User: The target is a PTS EIIB type-4 domain-containing protein from Lactobacillales.

Target sequence: MTVVGARIDNRLLHGIVATSWAPRSNANRVMVIDDEVADNPVEKQAMRLGRPTGMATSIISRRVALENFKKHKYDRQRVFIVSKTPEVFLDLINSGVKISELILGGTLTYEGAIKVTNRAYIKKEQLSVYQQILDKECTIISQYVPNDKKIDVSKFIKRSE

Starting binder: MTEEEWIEEVLELYAEVAEQFIEKAEKEIEDEEELQKKKRKIMRKLLKSLRRFMKGQFDISRSETNRRVLDYLKRKGLKELKDLFDGVKDD

Backbone model:
């Protein structure tokens, strides 16, 4: 299985991802999918400075990620993916990438959003995206650090229906 | 690597990039007024990018980013960059 971890995190590749989440998944590649960082050479390089030791690092746009997976570029690798939004993960799943679990790790606070934890919120306009991910046999849990209690995000999505 | 060590390396990276763009501008622009305008534009763009990165990556505010930039430039004796920074930091 190519994708060994998938996490929504508004801070992308930051300390907890670099030192805990990505290494614990036994990934040999950490992949940041974010259009803004991918298009900014200095920010891209700044983010690379924090890469996990011994891992390859991809900092790429959504379009490039979809193209590369379609070309089977990562078939012999163990990839941990982090992005800010659920839409990226749904696009990957719909394109044929197998993702069994998505971690809702951290988001911004949004007015009127559904609070899952102090660090993780779901925008009401994104409820459909999360539901579609669940419908594709991908579980969604919320944890900030690996030792946190696993919170089943599906309960927050179904309750809002 | 600690978060503070990472921040220090990011500040160094942005300073090096600023110097490279300024050197290029100095080679290409003869008119002193046009050159200084270009230098300020370079600094504004890099500072905007740095602030976005510091907030996103480290949850560091604009004002704290400015403080860290000033401290870094003073510690490294980077007088021209400091003068440019002082001229644009409130934009």
């Amino acid at each position: 299985m190519t994708v060994v971890g998938a996490r929504i995190d508004n801070r992308l590749l930051h300390g907890i991802v670099a030192t805990s989440w990505a290494p614990r998944s036994n990934a040999n590649r950490v992949m940041v999918i974010d259009d803004e960082v991918a298009d900014n050479p200095v920010e891209k390089q700044a983010m690379r400075l924090g890469r996990p030791t011994g891992m390859a690092t991809s900092i790429i746009s959504r379009r490039v990620a979809l193209e590369n997976f379609k070309k089977h570029k990562y078939d012999r690798q163990r990839v941990f993916i982090v992005s800010k939004t659920p839409e990226v993960f749904l696009d990957l799943i719909n394109s044929g990438v197998k993702i069994s679990e998505l971690i809702l790790g951290g988001t911004l606070t949004y007015e009127g959003a559904i609070k899952v934890t102090n660090r993780a919120y779901i925008k009401k306009e994104q409820l459909s995206v999360y539901q579609q991910i669940l419908d594709k046999e991908c579980t969604i849990i919320s944890q900030y650090v690996p030792n946190d209690k696993k919170i089943d995000v599906s309960k927050f999505i179904k309750r809002s229906e | 690597m600690t978060e503070e060590e990472w921040i220090e390396e990011v500040l160094e990276l942005y300073a090096e990039v600023a110097e490279q763009f300024i050197e290029k501008a100095e080679k290409e622009i003869e008119d002193e007024e046009e050159l200084q305008k270009k230098k300020r534009k370079i600094m504004r763009k890099l500072l905007k990018s740095l602030r976005r990165f510091m907030k996103g990556q480290f949850d560091i505010s604009r004002s704290e980013t400015n403080r860290r930039v000033l401290d870094y430039l003073k510690r490294k004796g980077l007088k021209e960059l400091k003068d440019l920074f002082d001229g644009v930091k409130d934009d």

Advisor: Every structure and outcome here comes from prediction, and none has been measured in an experiment.

User: What does G56N+F58W+D59L do to the binder in the first trial?

Advisor: Predicted binding is about unchanged, so the starting binder remains the working design. L59 packs against target R11, which D59 only grazes, while N56 and W58 stay at the fringe. Binder R52 also gains a salt bridge to target E36, but the added contacts bring no net benefit.

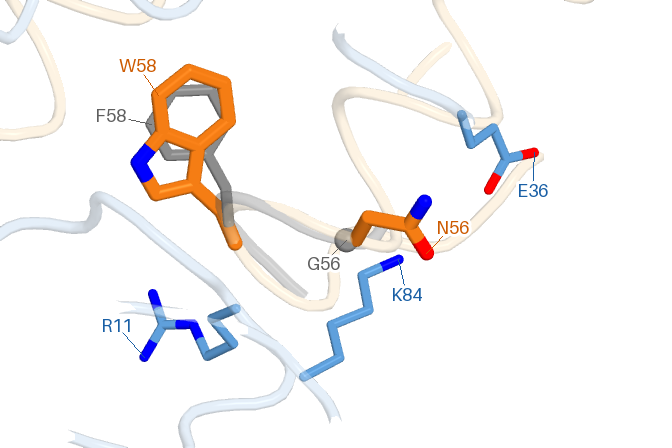
G56N+F58W is shown with target R11, E36 and K84, with old side chains gray, new ones orange and target residues blue. Here and below, any dashes link polar atoms that lie close in one sampled model; the text counts only contacts that most of the models share.

User: How about E9L+Y14V?

Advisor: It is level by the score and is not kept. Position 9 only brushes target L49 either way, and the smaller V14 loses most of Y14's contact with target V42. Binder S49 trades its hydrogen bond to target E43 for packing on V42, and binder R52 now packs on E43, which may compensate.

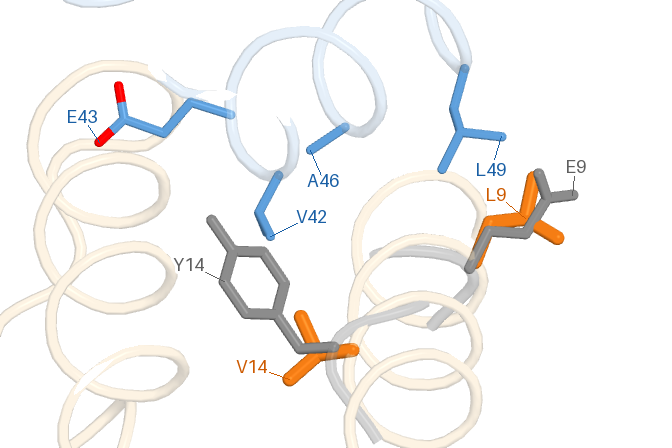
E9L+Y14V appears with target V42, E43, A46 and L49.

User: And E9K+Y14W+F53Y?

Advisor: This is computed to be strongly unfavorable, with no reliable placement of the binder. Binder F53 normally lies against target E43, A46 and M47. An added hydroxyl may suit that largely nonpolar patch poorly, though the bulky W14 or the charge reversal at position 9 could contribute.

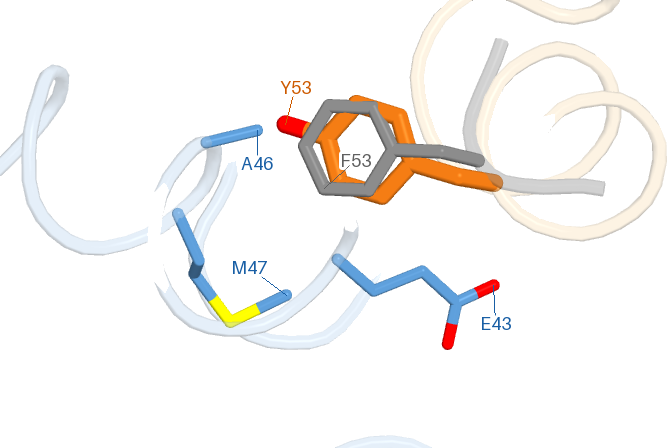
F53Y is drawn with target E43, A46 and M47.

User: What happens with E9D+Y14F+F53Y?

Advisor: A much weaker binder is expected, again without a trustworthy pose. The swaps at positions 9 and 14 are conservative here, so suspicion falls on the shared F53Y, although it is not isolated.

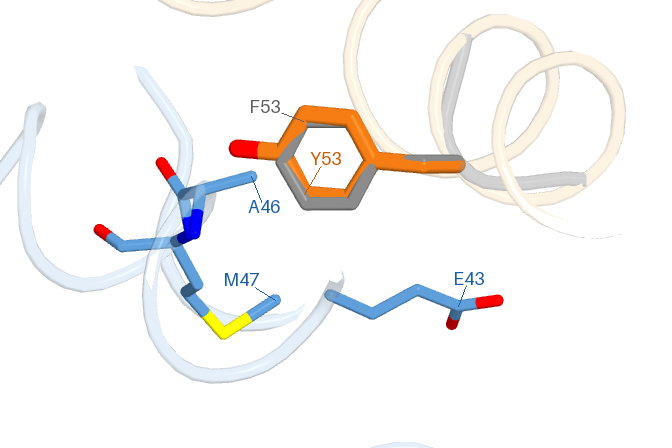
F53Y is laid onto the earlier design's pose, beside target E43, A46 and M47.

User: What about E9S+R52K+Q57D?

Advisor: It is predicted to diminish binding sharply, and the pose is uncertain. In the working design, R52 forms a salt bridge with target E43, and Q57 hydrogen-bonds to the backbone of target R11 and L13. Lysine keeps the charge with a different geometry, while aspartate is shorter and its side chain cannot donate a hydrogen bond. Either might matter.

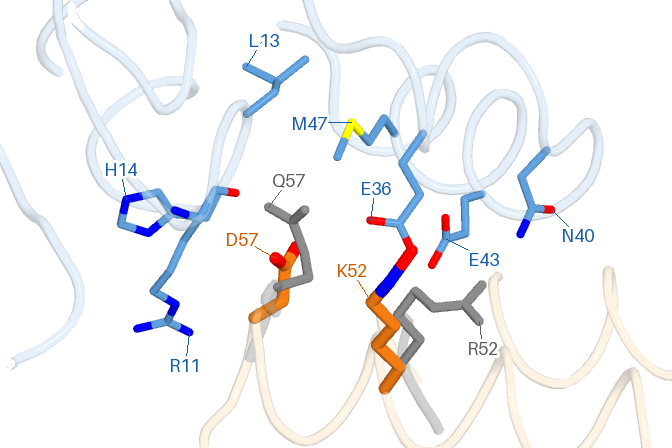
R52K+Q57D is shown among target residues including R11, L13 and E43.

User: How does L46A+F53D+Q57N fare?

Advisor: It is far inferior by the score, with no dependable docking. F53D puts a charge where an aromatic ring covers target A46 and M47, a plausible cause. Binder L46 has no lasting target contact, but shrinking it could loosen the fold, and Q57N's share is unknown.

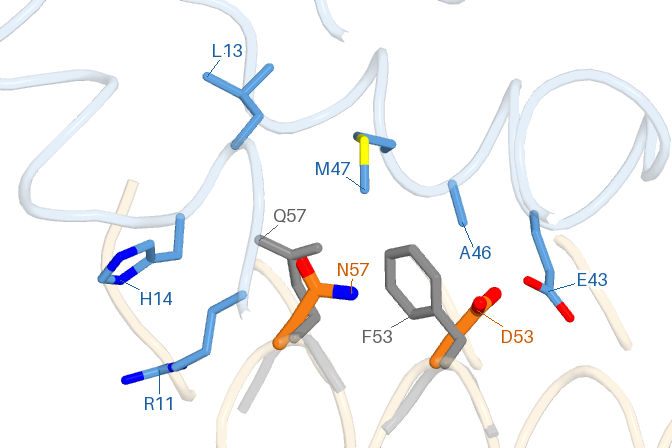
F53D+Q57N is overlaid on the earlier pose, with target R11, L13, H14, E43, A46 and M47.

User: What does F21R+D59I do?

Advisor: It is predicted to boost binding and becomes the working design. I59 packs on target R11, probably along the nonpolar part of the arginine, where D59 hardly touches. R21 just reaches target V42, whereas F21 has no persistent contact. Neither swap can claim the credit, especially since L59 makes similar contact in the first trial without a gain.

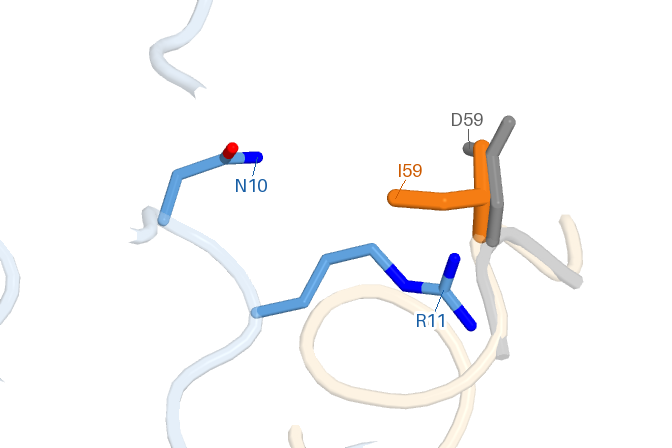
D59I appears beside target N10 and R11.

User: What comes of L13T+Q57N on that design?

Advisor: The pair is computed to be unfavorable. Binder L13 spans V42, Q45, A46 and L49 on the target helix, but the smaller, more polar T13 retains only Q45. N57 keeps its main-chain bond to target R11 and the bond to target L13, loses the other R11 bond and the packing on target M47, and picks up target H14. The thinner packing at binder position 13 is a likely cost.

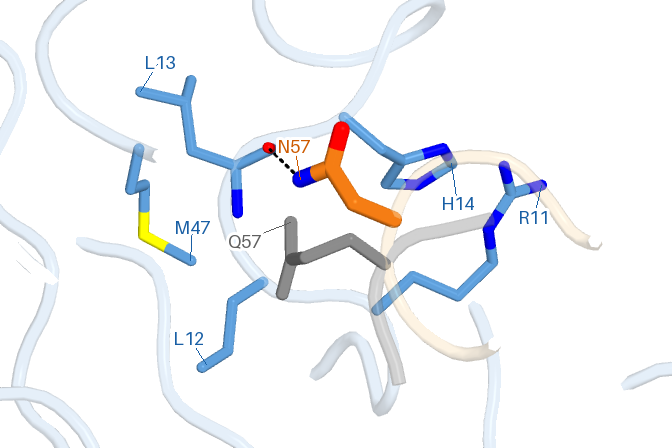
Q57N is drawn with target R11, L12, L13, H14 and M47.

User: And L13I+F53P+F58M?

Advisor: This variant is expected to be a far weaker binder and cannot be placed with confidence. Proline removes the F53 ring and probably distorts the binder's second helix. I13 may also fit the target helix differently, while F58 has little contact to lose.

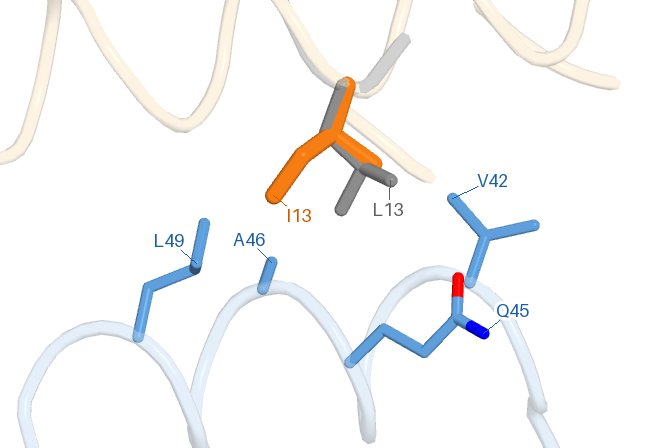
L13I is superimposed on the earlier pose, near target V42, Q45, A46 and L49.

User: How does the trial of R21Y+S49T turn out?

Advisor: By the score, it is markedly inferior. Position 21 still only skims target V42, but T49 loses serine's hydrogen bond to target E43 and merely brushes target N40. Threonine keeps a hydroxyl, so its extra methyl may prevent the right orientation.

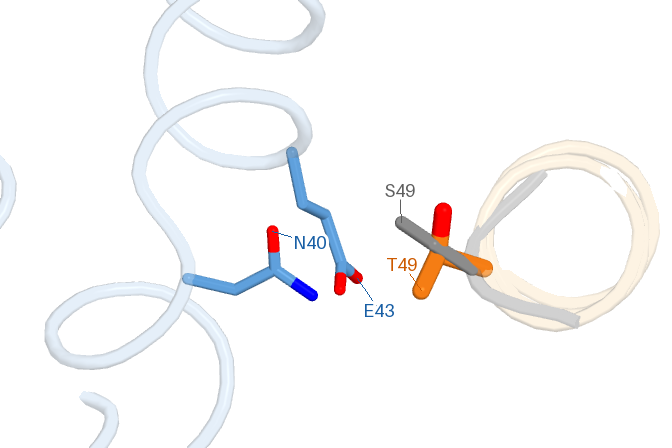
S49T is shown with target N40 and E43.

User: What about L13I+G56D+Q57D?

Advisor: These swaps are predicted to diminish binding greatly, leaving no credible pose to explain why. They put two neighboring carboxylates where the binder meets the target loop around R11. Both L13I and Q57D also occur in earlier losing trials, so the blame cannot be assigned.

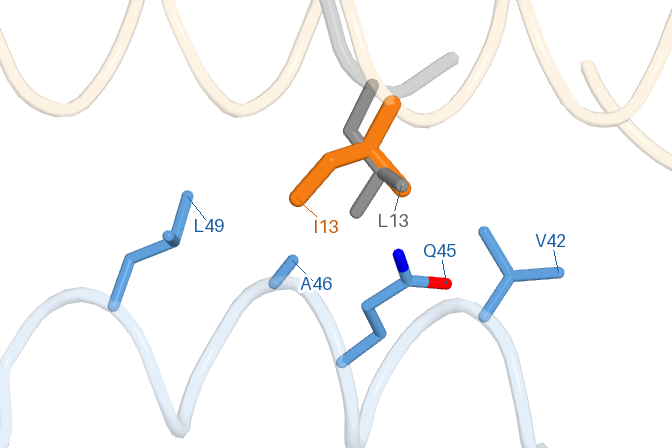
L13I appears with target V42, Q45, A46 and L49.

User: What is the effect of L46M+Q57R+K82E?

Advisor: It is computed to be neutral, and the working design stands. R57 keeps the main-chain bond to target R11, bonds to the backbone of target N10 and R11, and packs on target R11, L12 and M47. Repulsion from nearby target K84 may offset those contacts. M46 stays marginal, and position 82 has no stable contact either way.

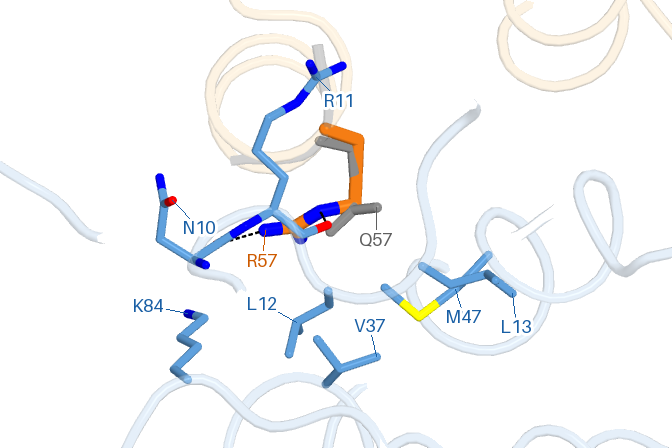
Q57R is shown among target residues including N10, R11, L12, M47 and K84.

User: And F53Y+I59D+N66D?

Advisor: The set is computed to be highly unfavorable, with the binding mode unresolved. I59D removes the side chain that packs on target R11, while N66 has no regular target contact. F53Y has now lost heavily with three different sets of partners, suggesting that its hydroxyl is poorly tolerated.

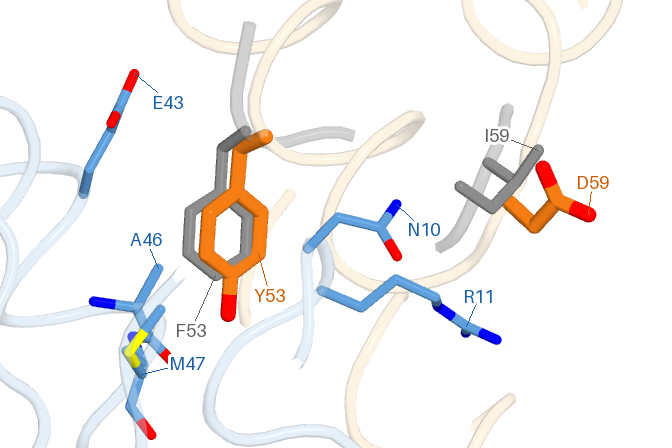
F53Y+I59D is drawn with target N10, R11, E43, A46 and M47.

User: How does Q57V+S61P+G87L fare?

Advisor: It is expected to be a much stronger binder and becomes the working design. V57 keeps the main-chain bond to target R11 but gives up glutamine's side-chain bonds and its packing on target M47. Positions 61 and 87 make no sustained target contact before or after, so contacts do not explain the gain. P61 might stiffen its loop, and L87 might stabilize the binder's fourth helix.

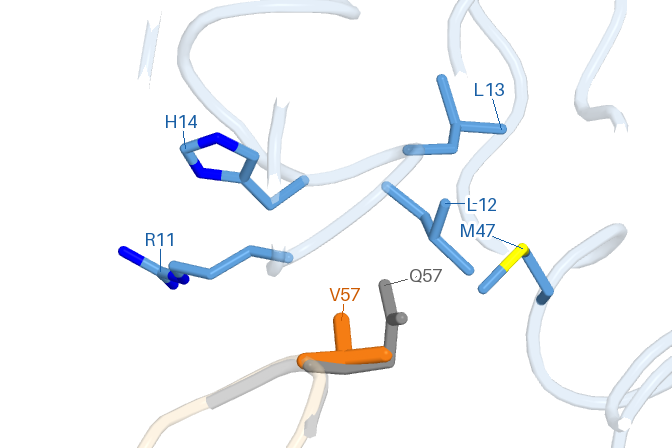
Q57V appears with target R11, L12, L13, H14 and M47.

User: What does Q20E+K37E+D71N do from there?

Advisor: Predicted binding holds steady, and the swaps are dropped. None of these positions engages the target consistently, before or after. A salt bridge appears between binder E3 and target R11, without evident benefit.

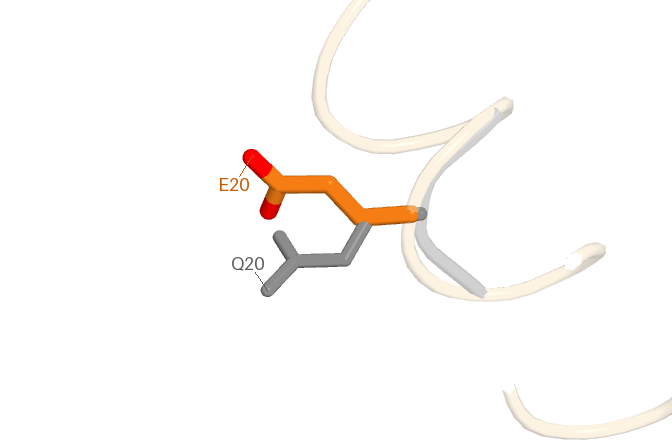
Q20E is shown with no target residue near enough to draw.

User: What about L13H+S49A?

Advisor: It is far inferior by the score. H13 touches the same target residues as leucine and adds a hydrogen bond to the backbone of target V42, while A49 loses the bond to target E43. Burying a polar histidine may be costly, and the missing hydroxyl may be too.

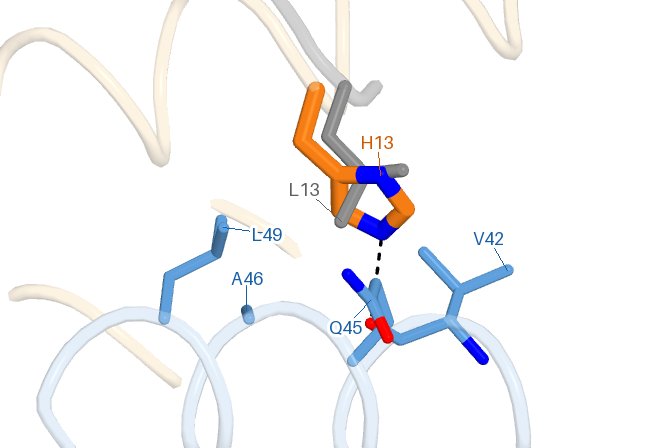
L13H is drawn with target V42, Q45, A46 and L49.

User: Which design is best overall, and what does this target want?

Advisor: The best carries F21R+Q57V+D59I+S61P+G87L. It has a confidently modelled interface and is expected to be a much stronger binder than the start.

Final sequence: MTEEEWIEEVLELYAEVAEQRIEKAEKEIEDEEELQKKKRKIMRKLLKSLRRFMKGVFIIPRSETNRRVLDYLKRKGLKELKDLFDLVKDD

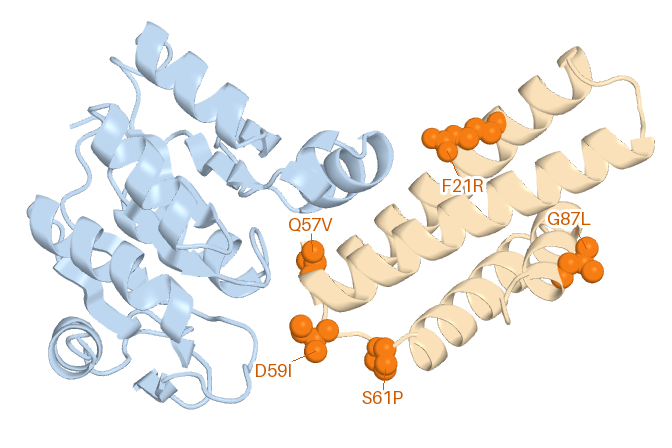
The final complex shows the target in pale blue and the binder in pale orange, with side chains changed from the start as orange spheres.

The predictions favor a nonpolar face against the target helix from V42 to G50. Binder L13 and F53 appear central, with leucine and phenylalanine preferred. Binder W6, V10 and V17 add packing but are never varied, and Y14 can shrink to valine in at least one setting.

At target E43, they favor binder S49 for a hydrogen bond and R52 for a salt bridge, although one neutral variant does without that hydrogen bond. At target R11, they favor a main-chain bond from binder position 57, where valine, glutamine and arginine are all accommodated, and a hydrophobic side chain such as I59. Binder R21, P61 and L87 accompany the gains with little or no target contact.

They argue against tyrosine, aspartate or proline at binder position 53, threonine, isoleucine or histidine at 13, threonine or alanine at 49, and aspartate or asparagine at 57. Every trial combines swaps, so each of these preferences remains an inference.